# Reading a Nanobody Interface on COP9 Signalosome Subunit 7a, One Mutation at a Time

The target is COP9 signalosome complex subunit 7a from Neoptera, possibly a single domain of it: MTNMKDSATTTASSSSNPLEQFVLLAKSAKGAAAMELIRQVLSAPGVHVFGELLDMPNIKELENGPNINYYRTLKLFAYGTYRQYLENKDQLLELSIAEKKKLQHLTIVTLATKLKVRFL

The binder is a nanobody, numbered straight along the chain shown, and it starts as: QVQLVESGGGSVQAGGSLRLSCAASGYTSGLYPRGWFRQAPGKEREGVAALNTLLGLTYYADSVKGRFTVSLDNAKNTVYLQMNSLKPEDTALYYCAAQRDTDGNIGDLDDVDYWGQGTQVTVSA

Predicted structure:
């Protein structure tokens, strides 16, 4: 008997589970797929670090095209603040309520990091 | 500490183009918002265009949108202002400006940490 079994491989990392699945997908995601991947990453619970994804060639490619707002928004989550979102909405993705709250949380971490550096 | 050096100013007829350069030197780590202000005779200094060099975000005054473009050359640590379709009302002293480690846009005079000495742009009718 031949069963129709196209089981999705469960992707898990032993060290950084939430982002690693997105980095793996980014190896083959281009254009619209890369854009969708970014939207999923911004919305994903527990994903708070984005640097490795930002460095992926297929993700960086968006910086040079008409969909730069996706790349800018990913950078904003990695390094920016909620105030920068409010002041630059026309260059960024429109964020859901959950995404806004996530960015507000990330803003506290970003500002704490900047204060530590400025006291060196 | 940080020096901002402008170049590229001059005189041009209306409809012409100029490109301003602002080279940054010294301790430029954390020097993210970079931009251009201008001051016409008898007027307050106003923001023209800015680039957050970390996030890639841009700002343009309404009066210059579609005509001016701000850009960065990372290798030269230089921010450019390409000015096209120039008008007599663009005549002003243009200043390069920068902020250090801030989450704000560089459009507020009180937020500027470093100024260049300015370069004159004159647009004749």
């Amino acid at each position: 008997m031949t069963n129709m079994k196209d089981s999705a491989t469960t992707t898990a990392s032993s060290s950084s589970n939430p982002l690693e699945q997105f980095v793996l997908l980014a190896k083959s995601a281009k254009g619209a797929a890369a854009m969708e991947l970014i939207r999923q990453v911004l919305s994903a619970p527990g994903v708070h670090v984005f640097g490795e994804l930002l460095d992926m060639p297929n993700i960086k490619e968006l910086e040079n095209g008409p969909n730069i707002n996706y790349y800018r928004t990913l950078k904003l989550f990695a390094y920016g603040t909620y105030r920068q979102y409010l002041e630059n909405k026309d260059q960024l993705l429109e964020l859901s309520i959950a995404e806004k709250k996530k960015l507000q949380h990330l803003t506290i971490v970003t500002l704490a990091t900047k204060l530590k550096v400025r006291f060196l | 500490q940080v020096q901002l050096v402008e170049s590229g100013g001059g005189s041009v007829q209306a409809g012409g183009s100029l490109r301003l350069s602002c080279a940054a030197s010294g301790y430029t780590s954390g020097l993210y918002p970079r931009g251009w202000f201008r001051q016409a005779p008898g007027k307050e200094r106003e923001g023209v265009a800015a680039l957050n060099t970390l996030l890639g975000l841009t700002y343009y005054a309404d009066s210059v949108k579609g005509r001016f473009t701000v850009s960065l050359d990372n290798a030269k640590n230089t921010v450019y202002l390409q000015m096209n379709s120039l008008k007599p009302e663009d005549t002003a002293l243009y200043y390069c400006a920068a902020q250090r480690d801030t989450d704000g846009n560089i459009g507020d005079l009180d937020d500027v940490d470093y100024w260049g000495q300015g370069t004159q742009v004159t647009v004749s009718a």

Every structure and every effect on binding described here comes from a structure prediction model judging its own modelled interface; none of it was measured at the bench.

## The second and third loops: Leu54, Leu55 and Gly104

Leu54 sits in the binder's second loop (CDR2). Its backbone hydrogen-bonds to the target's Lys75, and its side chain rests against the target's Tyr79. The first candidate carries L54V, which trades leucine for a shorter greasy side chain. Which better describes it: a stronger binder than the running best, or a weaker one?

Neither; it is predicted to bind about equally well, so the starting design stays the running best. Val54 keeps both the backbone hydrogen bond to Lys75 and the contact with Tyr79. Valine is still greasy, which probably explains why little changes.

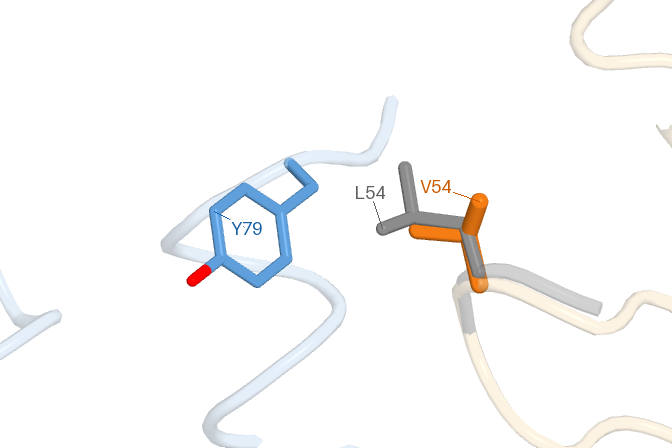
Close-up of L54V, with the old side chain in gray, the new one in orange and the target's Tyr79 in blue. Here and below, any dashes link polar atoms that lie close in one sampled model; a bond that most other predictions lack is treated as absent in the text.

Gly104 lies in the long third loop (CDR3), where it only grazes the target's Gln84 and Glu87. The mutation G104Y puts a large aromatic side chain there. What does it do to the binder's affinity for the target?

Nothing meaningful; predicted affinity holds steady, and the starting design is kept. Tyr104 merely brushes the target's Arg83. The added bulk seems to find no firm partner, which fits the flat result.

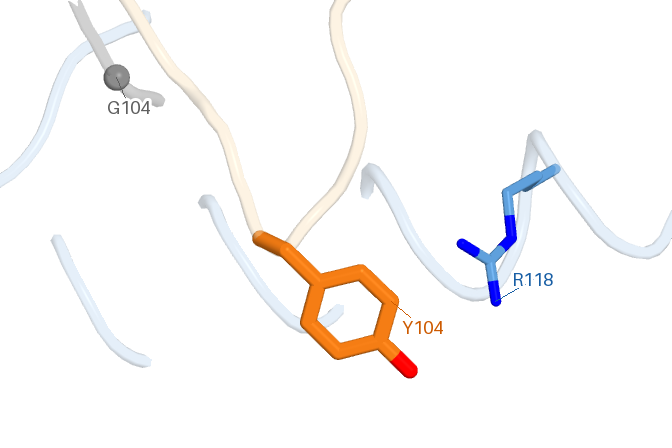
Close-up of G104Y, with the old binder laid onto the new pose and the target's Arg118 drawn.

Back in CDR2, Leu55 nestles among the target's Lys75, Leu76, Tyr79 and Gly80. L55F replaces it with a bulkier, aromatic residue. If you can, please say: does the binder become less sticky toward the target?

Yes, much less sticky, by prediction, and the mutation is dropped. The model cannot place Phe55 with any confidence, so there are no new contacts to read. One plausible inference is that the larger ring does not fit where leucine did.

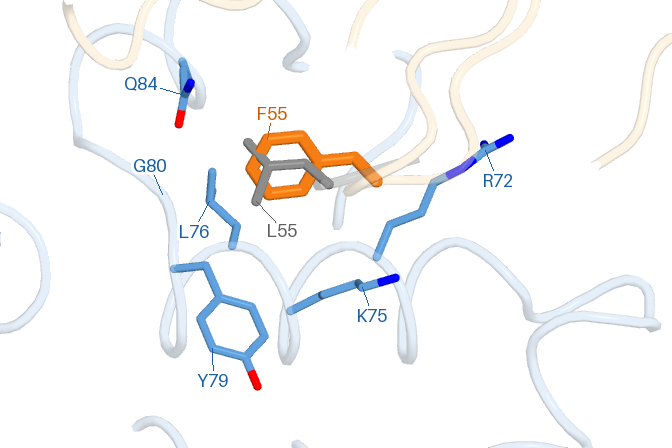
Close-up of L55F, with the target's Arg72, Lys75, Leu76, Tyr79, Gly80 and Gln84 drawn.

Gly104 comes up again, still grazing Gln84 and Glu87 in the running best. This time the mutation is G104S, a small polar side chain in place of none. Is this candidate a stronger binder than the running best, or a weaker one?

A stronger one, the model predicts, and G104S is carried forward into the new running best. Yet Ser104 shows no lasting contact with the target, so the contacts do not explain the gain.

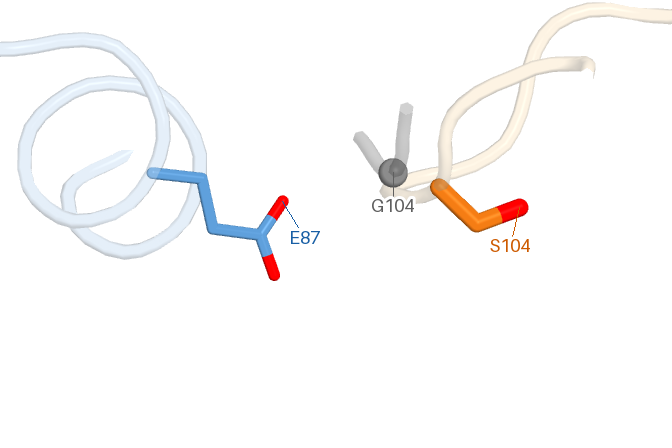
Close-up of G104S, with the target's Glu87 drawn.

## Around Tyr79, and along CDR2 to Leu57

With Ser104 in place, Leu54 still bonds to Lys75 through its backbone and leans on Tyr79. L54G removes the side chain altogether. What does that do to the binder's affinity?

It is predicted to lower it severely, and Leu54 stays. Gly54 keeps the backbone hydrogen bond to Lys75 but has nothing to set against Tyr79. The whole pose shifts, and the binder's Thr102 picks up a hydrogen bond to the target's Lys114, which does not make up the difference. The lost greasy contact is a likely part of the cause.

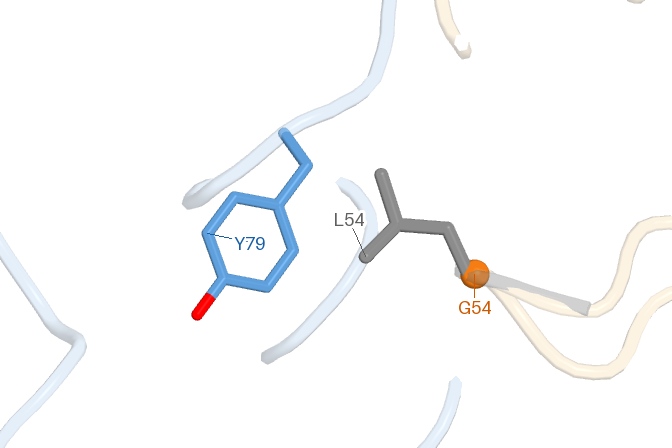
Close-up of L54G, with the target's Tyr79 drawn.

The next candidate carries two mutations. L54N puts a polar side chain where leucine meets Lys75 and Tyr79, and T102V, in CDR3, replaces a threonine that lightly touches Gln84 and Lys114. Does this pair make the binder less sticky?

Yes, less sticky, according to the model, and neither mutation is kept. Asn54 still lies against Tyr79, but the backbone hydrogen bond to Lys75 is gone, and Val102 has no steady contact with the target. Swapping a greasy side chain for a polar one beside Tyr79 may hurt, but the two mutations came together, so the blame cannot be divided.

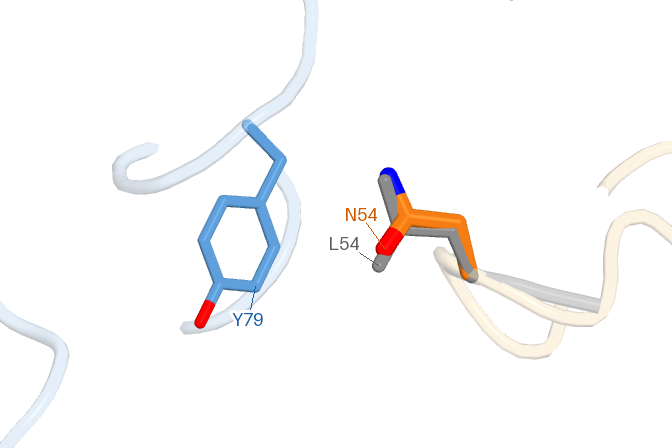
Close-up of L54N, with the target's Tyr79 drawn.

Further along CDR2, Leu57 rests on the target's Asn88, Gln91 and Leu92. L57F enlarges it to an aromatic ring. Its companion, D110S, changes a CDR3 residue that has no steady contact with the target. Would you call this candidate a stronger binder than the running best, or a weaker one?

Neither; it is predicted to be roughly level, and the running best does not change. Phe57 keeps all three of leucine's partners and adds Arg72, while Ser110 remains out of contact. Elsewhere, Thr58 loses its side-chain hydrogen bond to Gln91, and the binder's Asp103 loses its contact with the target's Thr81. Gains and losses may offset each other here.

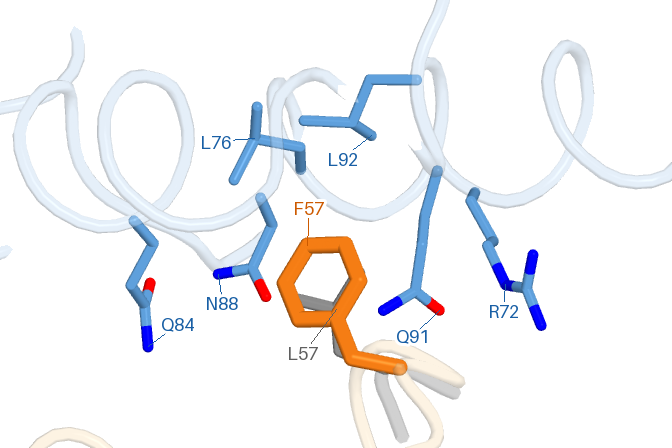
Close-up of L57F, with the target's Arg72, Leu76, Gln84, Asn88, Gln91 and Leu92 drawn.

Now L54D, an acidic side chain where leucine bonds to Lys75 through its backbone and covers Tyr79. An acid near a lysine can sound appealing. What does the mutation do to the binder's affinity?

It lowers it sharply, in the model's estimate, and the mutation is discarded. Asp54 only skims Lys75 and Tyr79: no salt bridge appears, and the backbone hydrogen bond is lost. A charged group is probably a poor replacement for a greasy one against the tyrosine.

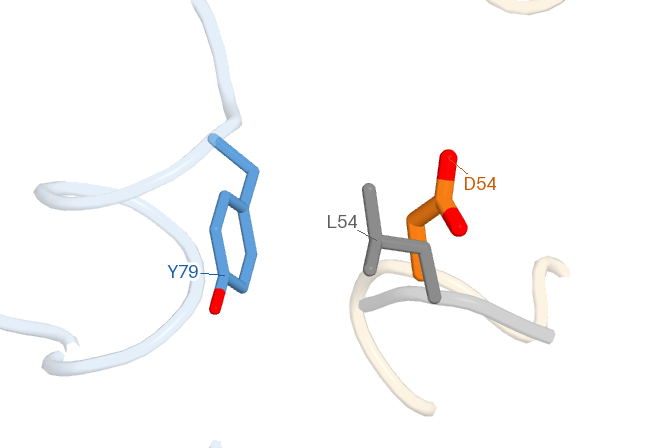
Close-up of L54D, with the target's Tyr79 drawn.

L57F returns with a different partner. Leu57 still contacts Asn88, Gln91 and Leu92, and T102D places an acid where threonine lightly meets Gln84 and Lys114. Does the binder become less sticky toward the target?

No, it becomes stickier, by prediction, and both mutations join the running best. Phe57 again spans Arg72, Asn88, Gln91 and Leu92, and Asp102 now comes near Arg83. Some contacts disappear: Leu55 with Leu76, the side-chain hydrogen bond from Thr58 to Gln91, and Asp103 with Thr81. An acid facing a basic patch is a reasonable source of help, but the pair was tested together, so neither mutation can claim the gain.

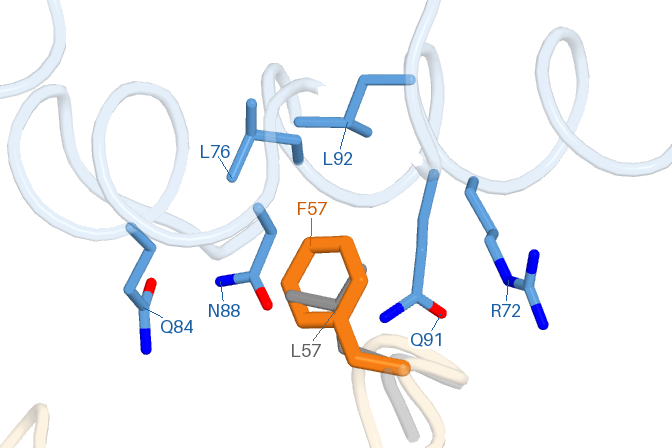
Close-up of L57F, with the target's Arg72, Leu76, Gln84, Asn88, Gln91 and Leu92 drawn.

## The middle of CDR2, and the loops beside it

In the running best, Leu55 touches Lys75, Tyr79 and Gly80, and the backbone of its neighbour Gly56 hydrogen-bonds to Arg72. One candidate changes both, with L55F and G56D. Is it a stronger binder than the running best, or a weaker one?

A far weaker one, the model expects, and both residues revert. Neither Phe55 nor Asp56 can be placed confidently. L55F was also poor by itself, so size at position 55 is again a likely problem; what G56D adds cannot be told.

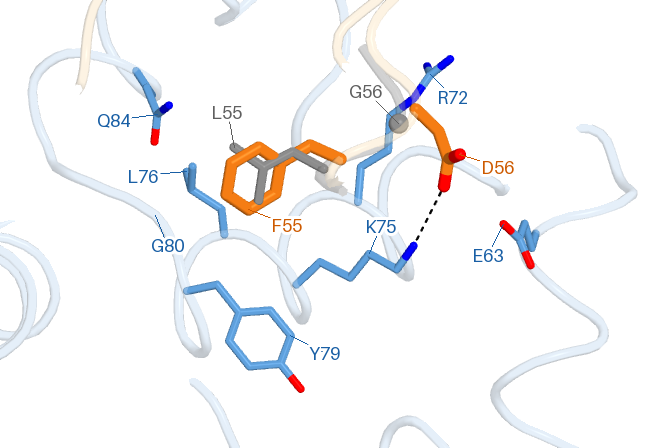
Close-up of L55F and G56D, with the target's Glu63, Arg72, Lys75, Leu76, Tyr79, Gly80 and Gln84 drawn.

Thr58, at the far end of CDR2, holds Gln91 through a backbone hydrogen bond. T58Q gives it a longer polar side chain, and N105S shortens a CDR3 residue that has no steady contact with the target. What do the two do to the binder's affinity?

Together they are predicted to lower it, and the running best stands. Gln58 keeps the backbone bond to Gln91, and Ser105 remains out of contact. The listed contacts do not explain the loss, nor does the pair reveal which mutation causes it.

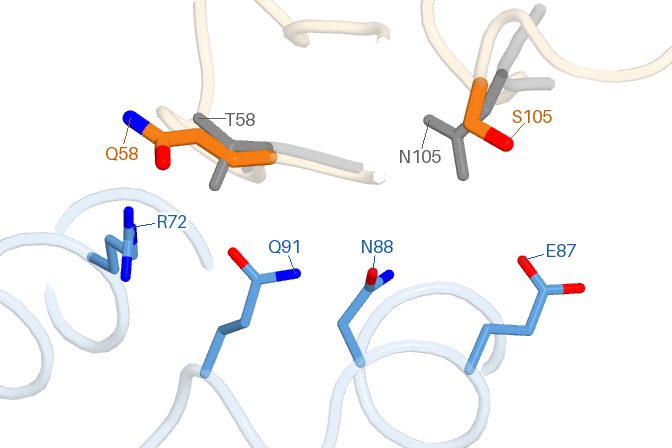
Close-up of T58Q and N105S, with the target's Arg72, Glu87, Asn88 and Gln91 drawn.

The first loop (CDR1) now enters with P33W, at a proline that does not touch the target. It is joined by D103P in CDR3, where Asp103 forms a salt bridge with Lys114. Is the resulting binder less sticky?

Yes, far less sticky by the model's reckoning, and both mutations are abandoned. Trp33 makes no steady contact either. Pro103 bonds to Gln84 through its backbone, Ser104 gains a hydrogen bond to Lys114, and the binder's Ile106 reaches Arg83 and Glu87. Proline cannot replace the charge pairing with Lys114, which may account for part of the drop, though P33W is not ruled out.

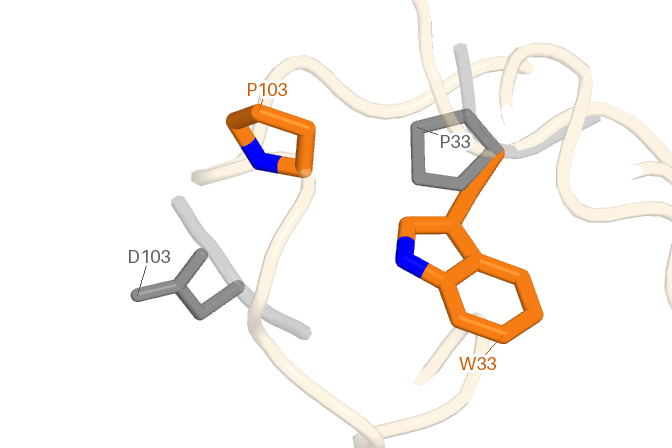
Close-up of D103P and P33W, with the old binder laid onto the new pose and no target residue near enough to be drawn.

## Leu54 and Thr58 against the updated binder

Another pair: L54I, a greasy side chain of the same size but a different shape, where leucine meets Lys75 and Tyr79; and D102S, which removes the acid lying near Arg83. Which is this candidate, a stronger binder than the running best or a weaker one?

A much weaker one, in prediction, so Leu54 and Asp102 both stay. Ile54 retains both of leucine's contacts, while Ser102 touches nothing steadily. Leu55 gains Leu76 and Gln84, and Asp103 gains Gln84. Losing the negative charge near Arg83 could matter, but the pairing leaves that open.

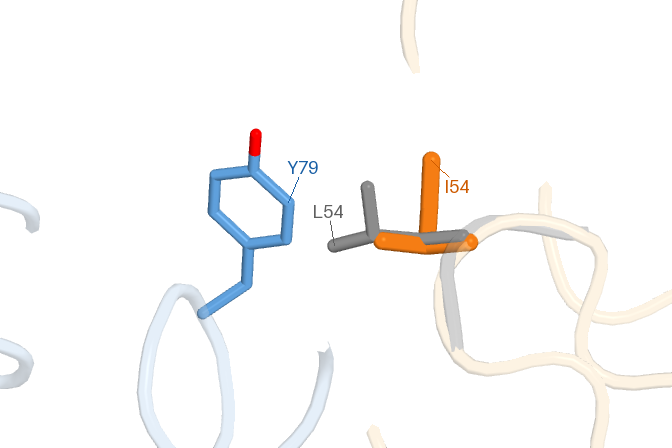
Close-up of L54I, with the target's Tyr79 drawn.

L54V now gets a second hearing, alone, on a binder that has since acquired Phe57, Asp102 and Ser104. Leu54 has its usual partners, Lys75 and Tyr79. What does the mutation do to affinity this time?

It lowers it a great deal, the model predicts, although the same swap was neutral on the starting design. Leucine is retained. Val54 keeps both contacts, and Leu55 even gains Leu76 and Gln84, so the contacts do not explain the drop. What they do show is that a mutation's effect can depend on the binder around it.

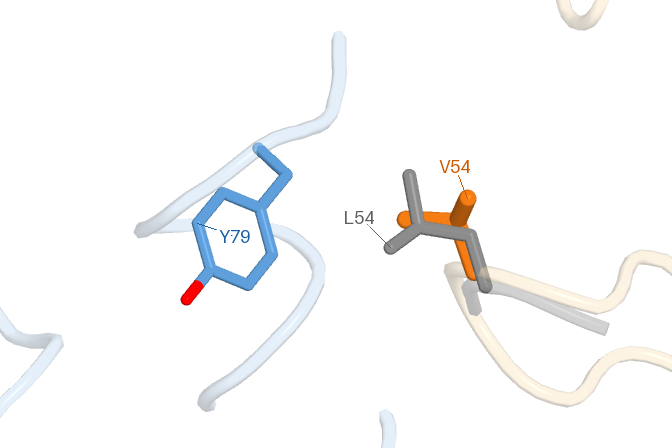
Close-up of L54V, with the target's Tyr79 drawn.

At position 58, where threonine's backbone bonds to Gln91, T58H brings in a larger, ring-bearing polar side chain. Does the binder become less sticky?

Yes, it is predicted to be less sticky, and Thr58 remains. His58 preserves the backbone hydrogen bond, so that bond cannot be the reason. The extra size may be unwelcome here, but the contacts do not settle it.

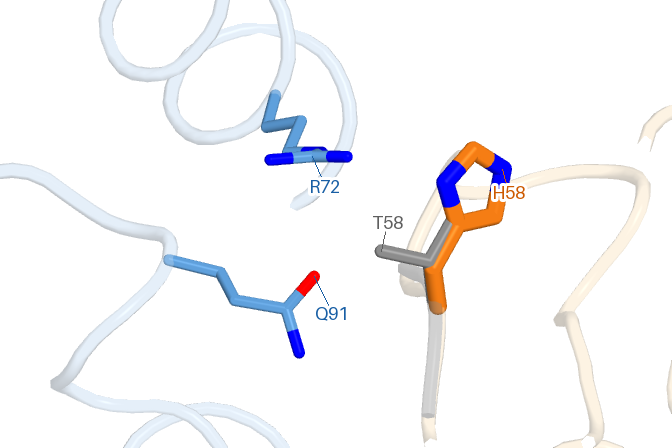
Close-up of T58H, with the target's Arg72 and Gln91 drawn.

## CDR3 beside Glu87, and CDR2 once more

Asn105 has no steady contact with the target. N105R replaces it with a long, positively charged side chain. Is the candidate a stronger binder than the running best, or a weaker one?

A stronger one, by prediction, and N105R is carried forward. Arg105 itself still makes no steady contact. Its neighbours do: Asp102 now lies against Lys114, and Ser104 hydrogen-bonds to Glu87. The benefit may therefore be indirect, through the way the loop sits.

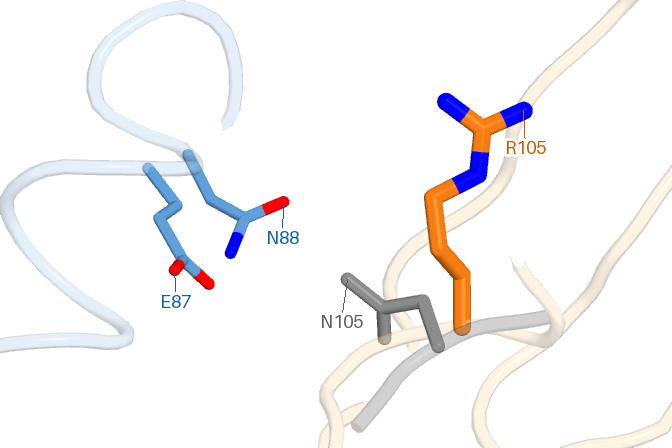
Close-up of N105R, with the target's Glu87 and Asn88 drawn.

The next candidate alters two adjacent leucines: L54I, where leucine meets Lys75 and Tyr79, and L55Y, where it meets Lys75, Tyr79 and Gly80. What does this do to the binder's affinity?

It is predicted to lower it drastically, and both leucines stay. Tyr55 looks busy: it touches Lys75, Leu76, Tyr79 and Gly80, and its side chain hydrogen-bonds to the backbone of Tyr79. Ile54 keeps its backbone bond to Lys75 but loses Tyr79. In CDR3, Asp103 gains a backbone bond to Gln84 and a salt bridge with Lys114, while Asp102 loses its own backbone bond to Gln84 and Ser104 loses Glu87 and Asn88. The bulkier Tyr55 may disturb the fit, although L54I shares the suspicion.

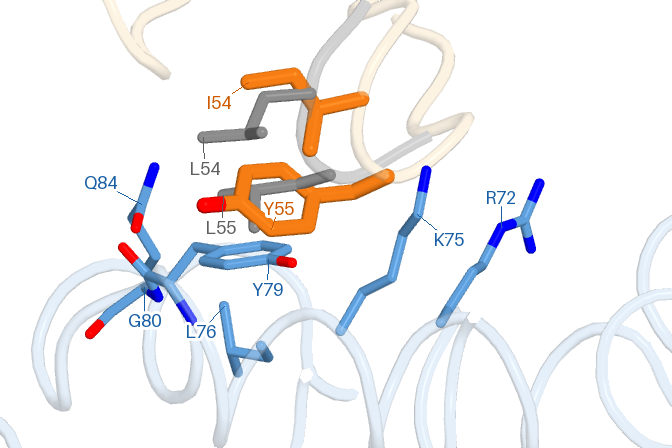
Close-up of L55Y and L54I, with the target's Arg72, Lys75, Leu76, Tyr79, Gly80 and Gln84 drawn.

T58V swaps threonine for a greasy side chain of similar size, at the position whose backbone holds Gln91. Does the binder become less sticky toward the target?

No, equally sticky, as far as the model can tell, and the running best is unchanged. Val58 keeps the backbone hydrogen bond. Similar size is a plausible reason the swap is tolerated.

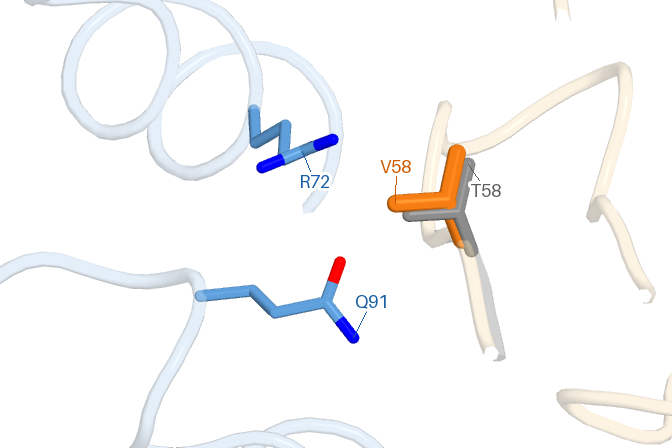
Close-up of T58V, with the target's Arg72 and Gln91 drawn.

## The finished interface

The overall best is the running best that gained N105R. It carries L57F, T102D, G104S and N105R, and is predicted to bind far better than the starting design: QVQLVESGGGSVQAGGSLRLSCAASGYTSGLYPRGWFRQAPGKEREGVAALNTLLGFTYYADSVKGRFTVSLDNAKNTVYLQMNSLKPEDTALYYCAAQRDDDSRIGDLDDVDYWGQGTQVTVSA

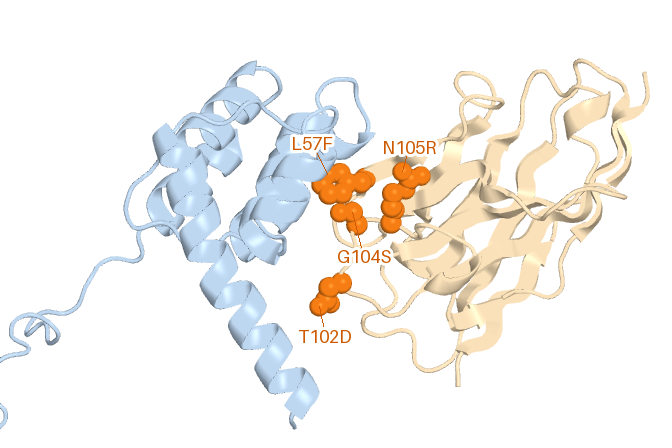
The whole final complex, with the target in pale blue, the binder in pale orange and the side chains that differ from the start as orange spheres.

## What this target wants from a binder

The predictions favor a greasy CDR2 set against the target's Lys75, Tyr79 and Gly80. Position 54 wants leucine: glycine and aspartate fare badly there, and valine passes on the starting design but not on a later one. Asparagine and isoleucine appear only in losing pairs, so their own effects are less certain. Position 55 also wants leucine. Phenylalanine fails there even alone, and tyrosine fails alongside L54I despite its many contacts.

Gly56 offers a backbone bond to Arg72, and its one replacement was tested only together with L55F. At position 57, phenylalanine covers Asn88, Gln91 and Leu92 and belongs to the best design, though its own share of the gain was never isolated. Position 58 favors a compact side chain, threonine or valine, over histidine and perhaps over glutamine; its backbone holds Gln91 in every case. Tyr59, never varied, contacts and hydrogen-bonds to Asn88.

In CDR3, the target's basic Lys114 and Arg118 suit an acid. Asp102 forms salt bridges with both in the final model, although its benefit was seen only in company with L57F. Replacing Asp103 with proline looks risky, with the doubt that P33W came along. Serine at 104 is favored over glycine and hydrogen-bonds to Glu87 and Asn88 in the final model, while arginine at 105 helps without a steady contact of its own.

What to avoid, then, is bulk at position 55, the loss of leucine at 54, and the habit of judging a mutation by its contacts alone: several candidates here keep or gain contacts and are still predicted to bind worse.